Interviewer: The binder covers a stretch of beta strands and neighboring loops on a DUF3168 domain-containing protein from Planctomyces sp. SH-PL14.

The target sequence is: MSVQAAICEVLAANADVVALVEQRIRPSRMDPNDPRPFVVVKATETPWKGLSGGRAKSGEAKLFMTAVSESTEAEAHAIAEAVRAAVSKFRGLKSDRIITAAWEDDTEGDWDPVQNGGCDGDWWLETVGFVLNWKRPE

The starting design, a 78-residue minibinder, is: SEEERKRLERELTDFVSRKNNAGETFSDEDAARIRRIVERLNELPAYRDKPLTVKVDKNRIMRILDHNGELVMSAPLN

The predicted pose of the binder on its target:
């Protein structure tokens, strides 16, 4: 699977996140008809190349998590804060990835899961960015 | 020599991996140690035309890159 799948599992197991979005946690992109509110999770892995032969089983990942609300800016912010807290504190195994560290990063890179208003209506969006260190289980 | 290259590569890999696996950040002293090991590696014939580069981003993540700009390893600074 991936760091993306691992983070989706972290969020789905977090009571504060679930209280706000239930199981509306979407990998990679949203469906324009998905019920609000929800979170879109996108992660891009960069495995370490290493210095010697052999395949490195560790790496880095850039993570974006976008809270989406059609109700209020405060709701989007509350969801963003909940996912920030969930990922900031998480270390351990989910899926086939062990998350060994997480550092909040800005949202540089201009990723837009909604595709610049592909849906009608007013939406409130807030994105939280992280850089993660991961390894595969032995 | 070949033995020195292997020793330095192992030292760098073990140091960075051990602290990352423990979820630790790297102090200024740790960063200096990494830079010294990279400098010594770049003095060896194997790295003469293929030097490693060290960059630190705005989030204080030190990255060691190969001559093609590919990520060799990361060391988050405190």
């Amino acid at each position: 699977m991936s760091v993306q799948a691992a983070i989706c599992e972290v969020l789905a197991a977090n009571a504060d996140v679930v209280a706000l979005v239930e199981q509306r946690i979407r990998p990679s992109r949203m469906d324009p008809n998905d019920p609000r509110p929800f979170v879109v999770v996108k992660a891009t892995e960069t495995p370490w190349k290493g210095l010697s032969g052999g395949r490195a089983k560790s790496g880095e990942a850039k993570l974006f998590m976008t809270a989406v609300s059609e109700s209020t800016e405060a709701e989007a912010h509350a969801i963003a804060e909940a996912v920030r807290a969930a990922v900031s504190k998480f270390r351990g195994l989910k899926s086939d990835r062990i998350i060994t560290a997480a550092w909040e990063d800005d949202t540089e890179g201009d990723w837009d899961p909604v595709q610049n208003g592909g849906c009608d209506g007013d939406w409130w969006l807030e994105t939280v960015g992280f850089v993660l260190n991961w390894k595969r289980p032995e | 020599s070949e033995e020195e290259r292997k020793r330095l590569e192992r030292e760098l890999t073990d140091f960075v991996s051990r602290k990352n696996n423990a979820g630790e950040t790297f102090s200024d002293e740790d960063a200096a140690r990494i830079r010294r090991i990279v400098e010594r590696l770049n003095e060896l014939p194997a790295y003469r035309d293929k030097p490693l580069t060290v960059k630190v981003d705005k989030n204080r993540i030190m990255r060691i890159l190969d001559h093609n700009g590919e990520l060799v390893m990361s060391a988050p600074l405190n």

What does that surface offer?

Designer: One target loop presents Trp48, Lys49, Gly50 and Leu51. The strands carry Ser58, Glu60, Trp103, Val131 and Asn133, and another loop holds the acidic Asp105 and Asp106. Every structure and every effect on binding discussed here is computed rather than measured.

Interviewer: The binder's Pro76, in its third strand, rests against target Trp103. Is P76S tolerated without loss of affinity?

Designer: No, predicted affinity drops, so the starting design stays. Ser76 still meets Trp103, but binder Thr25 loses that ring and binder Leu12 loses target Leu51. Proline's rigidity may help hold the binder in position.

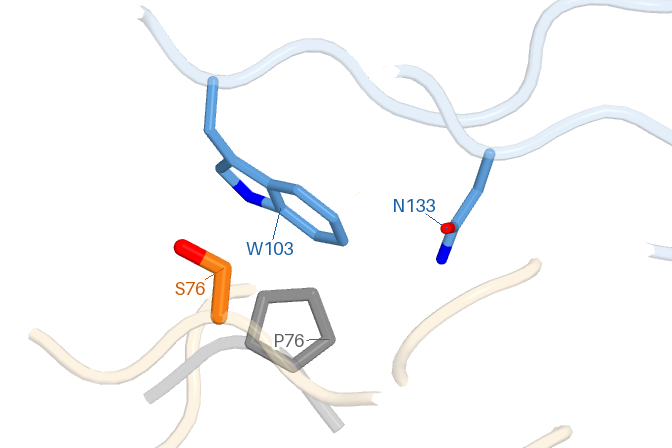
P76S is shown with target Trp103 and Asn133, with the old side chain gray, the new one orange and target residues blue. Dashes in these pictures mark polar contacts in a single prediction; the text goes by what most predictions agree on, which may be fewer bonds.

Interviewer: In the binder's first helix, Asn20 touches target Trp48 and hydrogen-bonds to Asn133. Does N20Q enhance affinity over the starting design?

Designer: Yes, predicted affinity is enhanced, and this becomes the best design so far. Gln20 keeps Trp48 and trades the Asn133 bond for hydrogen bonds to target Ser58, Thr100 and the Trp134 backbone, while binder Ser74 picks up Asn133. The extra methylene probably lets the amide reach more partners.

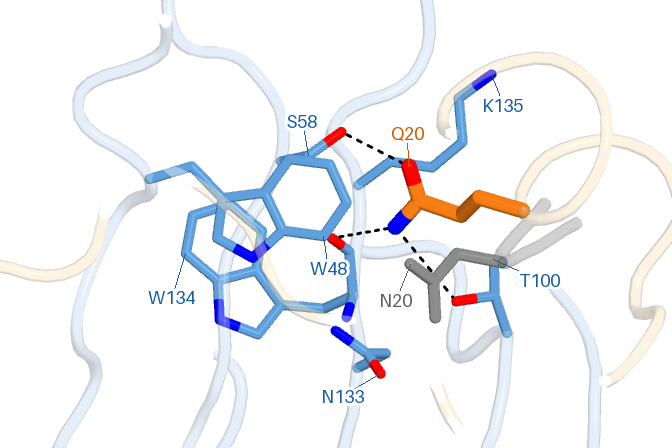
N20Q is shown with target Trp48, Ser58, Thr100, Asn133 and Trp134.

Interviewer: Binder Ser17, in the first helix, has no steady target contact, while Ile61, in the second strand, lies against target Trp103 and Val131. Is the mutant with S17E and I61R a better binder?

Designer: No, it is predicted to be far poorer, and neither substitution is kept. Arg61 retains both contacts and adds a salt bridge to target Glu60, while Glu17 finds no steady partner. Binder Gln20 and Ser74 lose their hydrogen bonds to target Trp134 and Asn133, respectively. Those losses may matter, but neither substitution can be blamed alone.

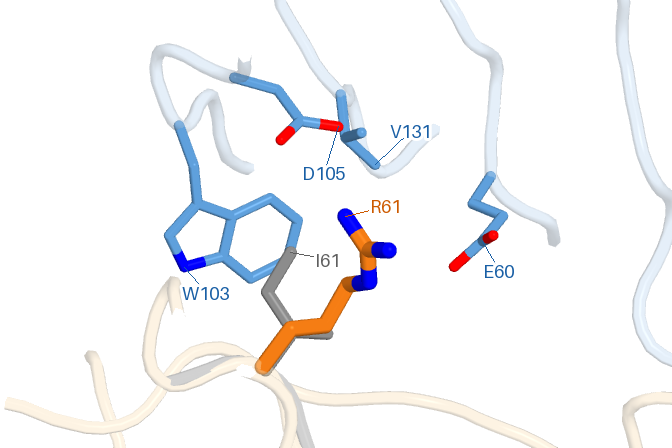
I61R is shown with target Glu60, Trp103, Asp105 and Val131.

Interviewer: Binder Tyr47, in a loop, grazes target Leu51, and Ser74, in the third strand, hydrogen-bonds to target Trp48, Glu60 and Asn133. Are Y47F and S74N tolerated together?

Designer: No, modelled affinity falls, and the pair is dropped. Phe47 has no stable contact, and Asn74 touches Trp48 without bonding to it. Binder Gln20 also loses its bond to target Thr100, and binder Met73 leaves Leu51. Asparagine may fit less neatly, though its effect is not isolated.

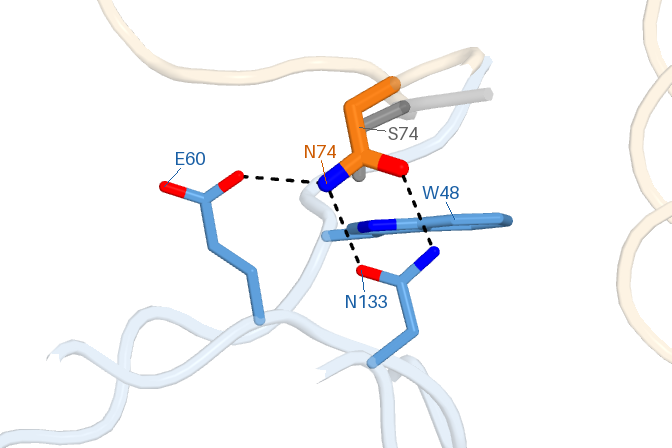
S74N is shown with target Trp48, Glu60 and Asn133.

Interviewer: Back at binder Pro76, which sits on target Trp103, does P76Q enhance affinity over the best design so far?

Designer: No, predicted affinity is diminished, so proline stays. Gln76 still touches Trp103, and the contacts do not explain the drop. Since serine also fares worse, proline's ring or its backbone constraint may be what counts.

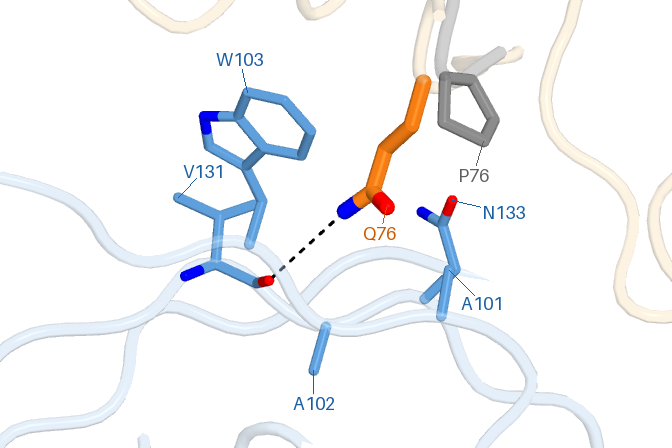
P76Q is shown with target Ala101, Trp103, Val131 and Asn133.

Interviewer: Binder Gln20 touches target Trp48 and hydrogen-bonds to Ser58, Thr100 and the Trp134 backbone. Does Q20F make a better binder?

Designer: Yes, it is the better binder in the predictions, and Phe20 is carried forward. The ring lies against target Trp48, Ser58 and Asn133. Neighboring binder Asn21 gains a hydrogen bond to Ser58 and settles against target Lys135, now bonding through backbone, while binder Ser74 loses its Asn133 bond. Broad aromatic packing seems to outweigh the lost hydrogen bonds.

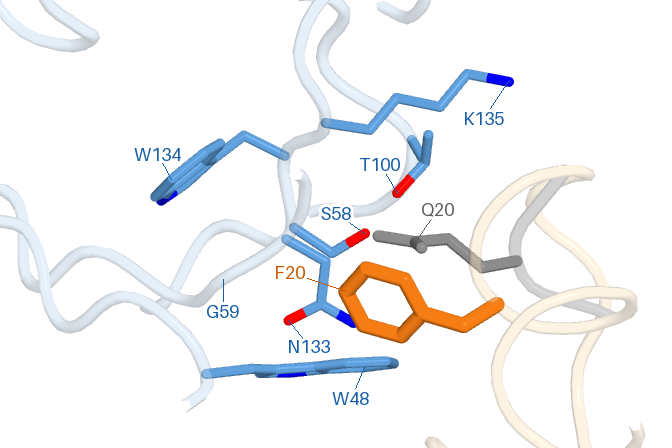
Q20F is shown with target Trp48, Ser58, Asn133 and Lys135.

Interviewer: In the binder's loops, Gly23 brushes target Thr100 and Glu70 forms a salt bridge with target Lys49. Are G23Q and E70P tolerated without loss of affinity?

Designer: No, computed affinity is lower, and both are discarded. Gln23 rests on Thr100, but Pro70 hardly reaches Lys49, and binder Asn21 loses its bond to target Ser58. The missing charge pair or altered loop flexibility could be responsible, and this mutant cannot separate them.

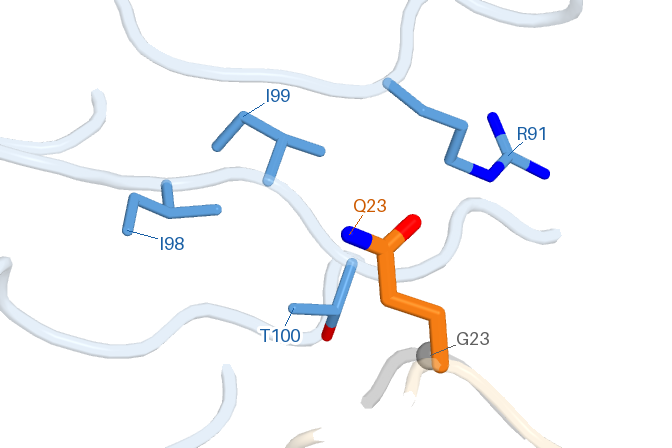
G23Q is shown with target Arg91, Ile98, Ile99 and Thr100.

Interviewer: Binder Phe20 covers target Trp48, Ser58 and Asn133. Does the F20I mutant show enhanced affinity?

Designer: No, predicted affinity is greatly diminished, so Phe20 stays. Ile20 reaches only Trp48, and binder Asn21 loses its Ser58 bond. Hydrophobicity alone appears insufficient, as a short, branched side chain cannot span the surface that a flat ring does.

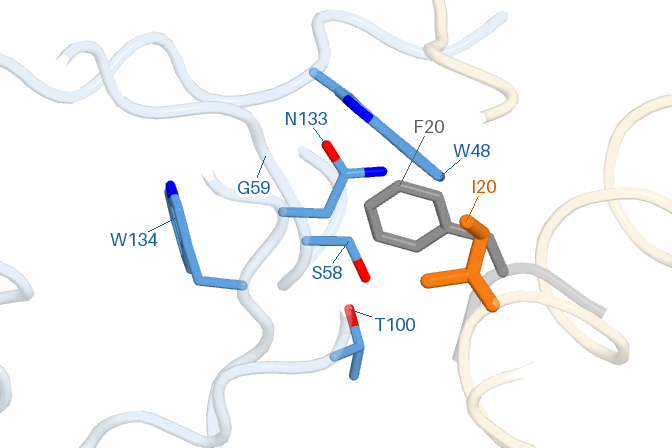
F20I is shown with target Trp48, Ser58 and Asn133.

Interviewer: Binder Arg63, in the second strand, forms a salt bridge with target Glu60, and binder Ser74 hydrogen-bonds to both Glu60 and Trp48. Is the version with R63Q and S74A a better binder?

Designer: No, it is modelled as much poorer and is set aside. Gln63 and Ala74 only skim their former partners, and binder Ile61 loses target Val131. Stripping the polar network around Glu60 is the likely cost, though each substitution's share is unknown.

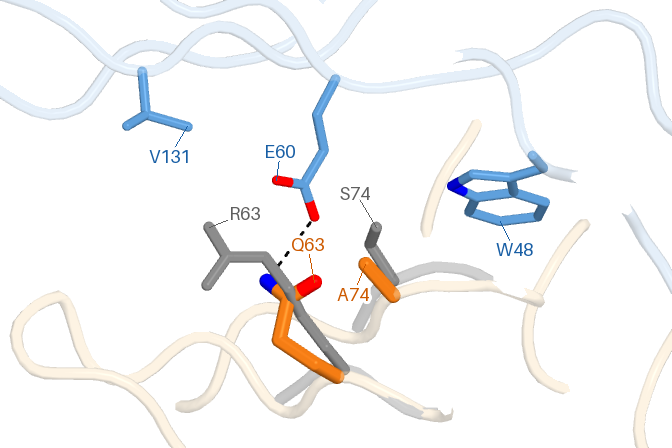
S74A and R63Q are shown with target Trp48, Glu60 and Val131.

Interviewer: Binder Asn21, in the first helix, hydrogen-bonds to target Ser58 and meets Lys135 through packing and a backbone hydrogen bond. Is N21D tolerated?

Designer: Yes, with predicted affinity about unchanged, so Asn21 is retained. Asp21 keeps the Ser58 bond and Lys135 packing but loses the backbone bond, while binder Glu9 gains a hydrogen bond to target Ser52. Aspartate's similar shape probably lets it do much the same job.

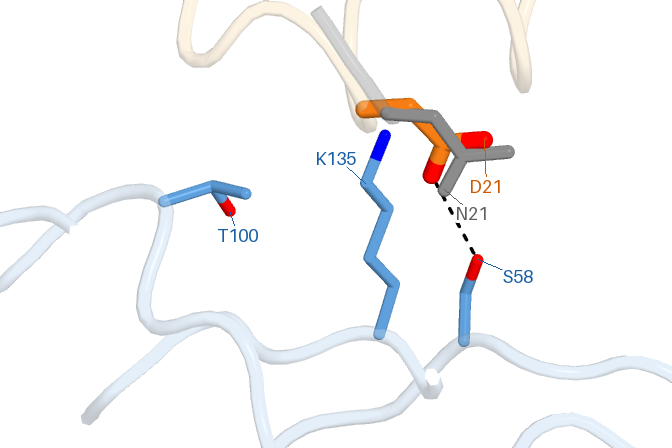
N21D is shown with target Ser58, Thr100 and Lys135.

Interviewer: Binder Glu9, earlier in that helix, leans on target Leu51. Does E9Q enhance affinity?

Designer: No, computed affinity is comparable, and Glu9 stays. Gln9 keeps the contact, and binder Leu12 joins it on Leu51. The packing presumably uses the side chain's carbon stem, leaving its charge unimportant.

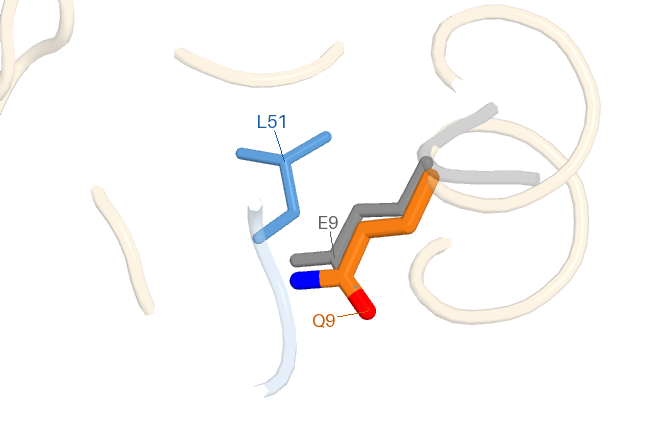
E9Q is shown with target Leu51.

Interviewer: Leu52, in a binder loop, also touches target Leu51. Does L52F give a better binder?

Designer: No, the prediction is far poorer, and Leu52 remains. The mutant has no reliably modelled arrangement on the target, so its contacts cannot be read. Crowding by the larger ring is only a guess.

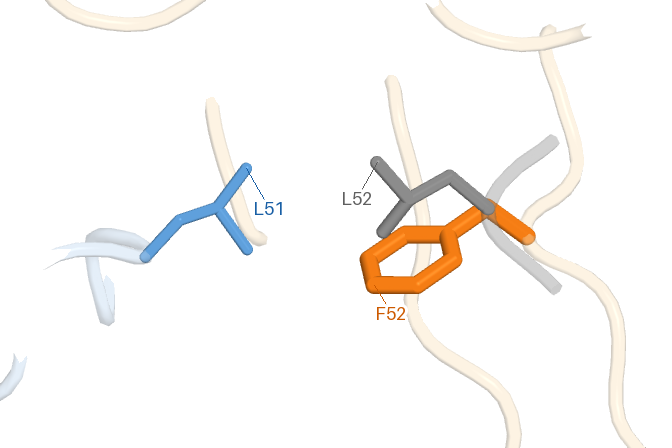
L52F is shown with target Leu51.

Interviewer: Binder Val72, in the third strand, touches target Gly50 and Leu51 and shares a backbone hydrogen bond with Gly50. Is V72A tolerated without loss of affinity?

Designer: Yes, expected affinity is about the same, though the substitution is not adopted. Ala72 loses the packing but keeps the backbone bond, which may be this position's main contribution. At target Lys49, binder Asp66 loses its salt bridge while binder Glu70 gains packing.

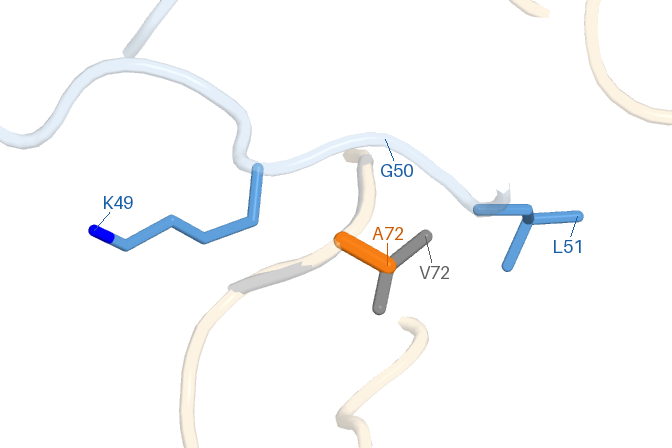
V72A is shown with target Lys49, Gly50 and Leu51.

Interviewer: Binder Phe20 lies on target Trp48, Ser58 and Asn133, and binder Ile61 on target Trp103 and Val131. Do F20Y and I61R together enhance affinity?

Designer: Yes, predicted affinity is enhanced, and both enter the best design so far. Tyr20 keeps the ring contacts, adds target Gly59, and hydrogen-bonds to the Gly59 backbone and Asn133. Arg61 leaves Trp103 but keeps Val131, forms a salt bridge with target Glu60 and also bonds to Asn133.

These polar links plausibly outweigh the loss of binder Asn21's backbone bond to target Lys135 and binder Lys58's salt bridge to target Asp105. Neither substitution earns the credit alone, especially as I61R fares far worse alongside S17E in the Gln20 design.

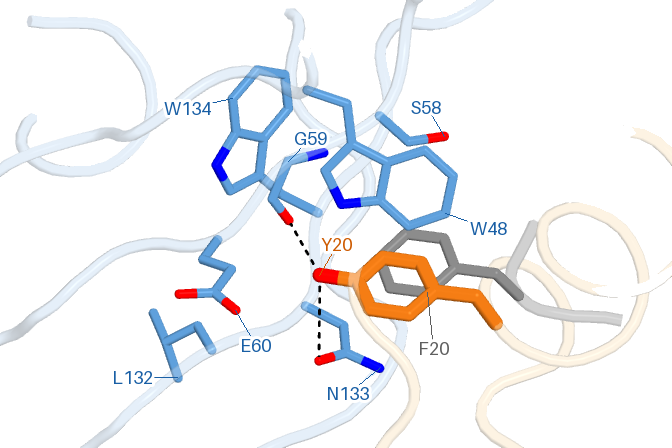
F20Y is shown with target Trp48, Ser58, Gly59 and Asn133.

Interviewer: Binder Met73, in the third strand, contacts both target Trp48 and Leu51. Is the M73W mutant a better binder?

Designer: No, it is predicted to bind much more weakly, so Met73 stays. Trp73 touches only Trp48. Binder Tyr20 shifts from target Gly59 toward Thr100, Trp134 and Lys135, and binder Ser17 loses a contact it now has with Trp48. The rigid indole may unsettle a fit that flexible methionine allows.

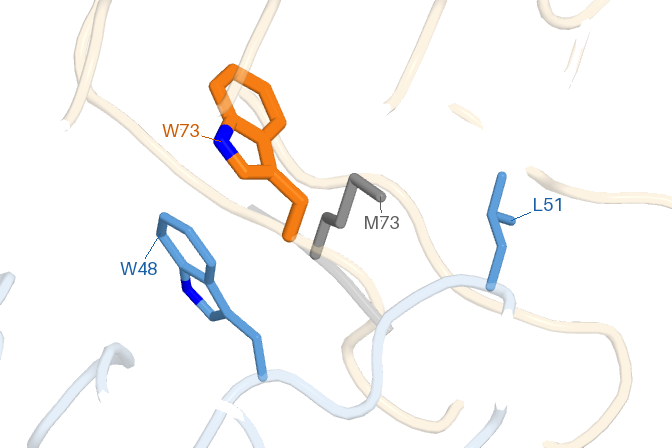
M73W is shown with target Trp48 and Leu51.

Interviewer: Binder Leu41, in the second helix, just grazes target Leu51, and binder Lys58, in a loop, forms a salt bridge with target Asp106. Are L41Y and K58F tolerated?

Designer: No, affinity is lost in the model, and neither is kept. Tyr41 still only grazes Leu51, and Phe58 has no lasting contact. Removing a positive charge beside the acidic loop is a plausible cause, but Tyr41 could contribute.

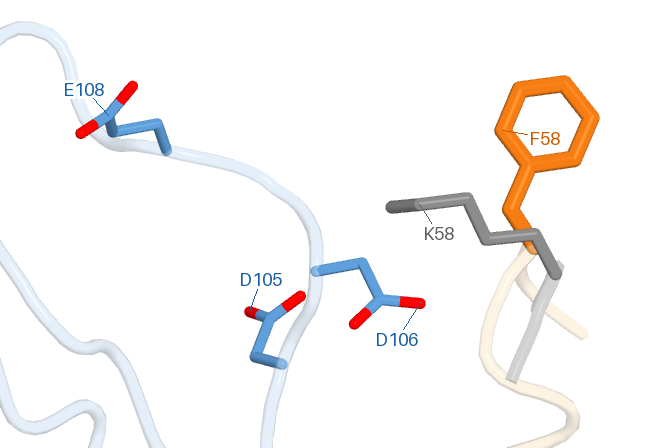
K58F is shown with target Asp105, Asp106 and Glu108.

Interviewer: Binder Ser74 nestles against target Trp48 and Glu60, hydrogen-bonding to each. Does S74H enhance affinity?

Designer: No, predicted affinity is sharply diminished, and serine stays. His74 bonds to Trp48 and target Asn133 but no longer to Glu60. Binder Ser17 loses Trp48, and binder Tyr20 loses its packing against target Gly59. Together with the asparagine and alanine mutants, this suggests that the site suits a small hydroxyl side chain.

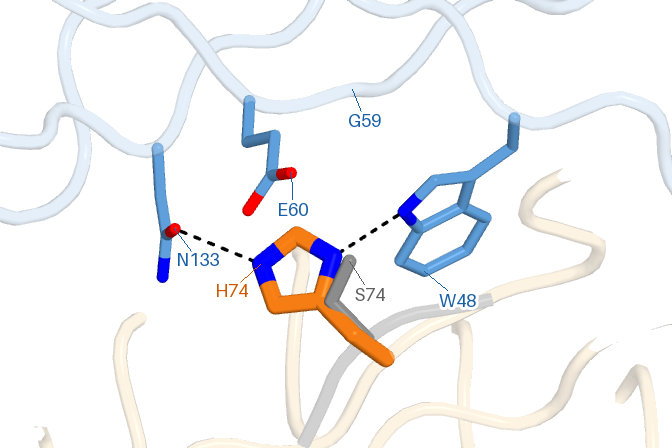
S74H is shown with target Trp48, Gly59, Glu60 and Asn133.

Interviewer: Binder Asn21 bonds to target Ser58 and touches Lys135, while binder Leu41 scarcely reaches target Leu51. Do N21S and L41M make a better binder?

Designer: No, they give a far poorer one in the predictions, and both are dropped. Met41 does settle on Leu51, but Ser21 has no steady partner. Binder Tyr20 also loses target Gly59, and binder Ser17 loses target Trp48. Serine may be too short to anchor this end of the helix, although an effect of Met41 cannot be excluded.

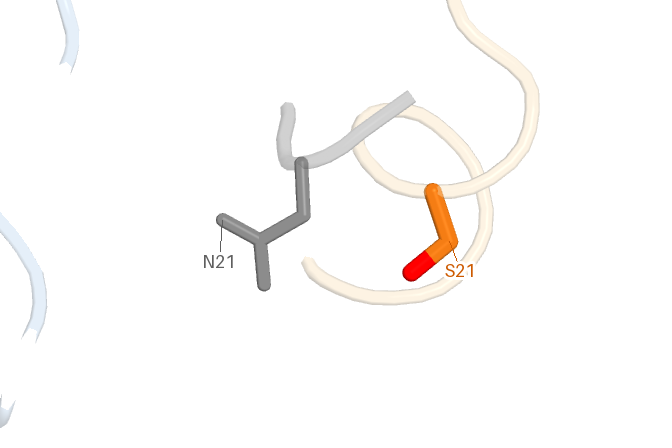
N21S is shown with the old binder laid onto the new pose and no target residue close enough to draw.

Interviewer: Which design comes out best overall?

Designer: The one that differs from the start by N20Y and I61R. Its predicted binding is far better than the starting design's, and its interface is modelled with confidence.

Its sequence is: SEEERKRLERELTDFVSRKYNAGETFSDEDAARIRRIVERLNELPAYRDKPLTVKVDKNRRMRILDHNGELVMSAPLN

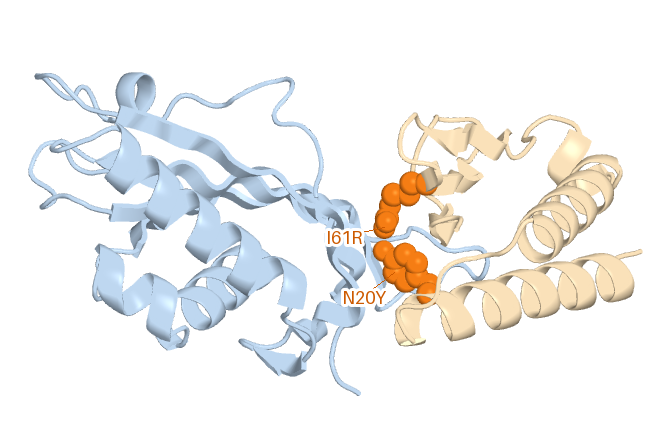
The whole final complex is shown with the target pale blue, the binder pale orange, and the changed side chains, Tyr20 and Arg61, as orange spheres.

Interviewer: What does this target want from a binder?

Designer: The predictions favor an aromatic ring at binder position 20, spanning target Trp48, Ser58 and Asn133, with asparagine or aspartate beside it at 21 to bond to Ser58. Around target Glu60, they favor the binder's small Ser74 within a polar network that includes Arg63 and, at least alongside Tyr20, Arg61.

Along the target loop from Trp48 to Leu51, they favor backbone pairing through binder residues 71 and 72, with nonaromatic hydrophobic side chains at Leu52 and Met73. Binder Pro76 suits target Trp103. The salt bridges from binder Lys58 to target Asp106 and from binder Glu70 to target Lys49 look worth keeping, though that evidence comes from paired substitutions.

Binder positions 9 and 72 accept modest changes. The predictions argue against bulky rings at 52, 73 and 74, isoleucine at 20, and serine or glutamine in place of Pro76.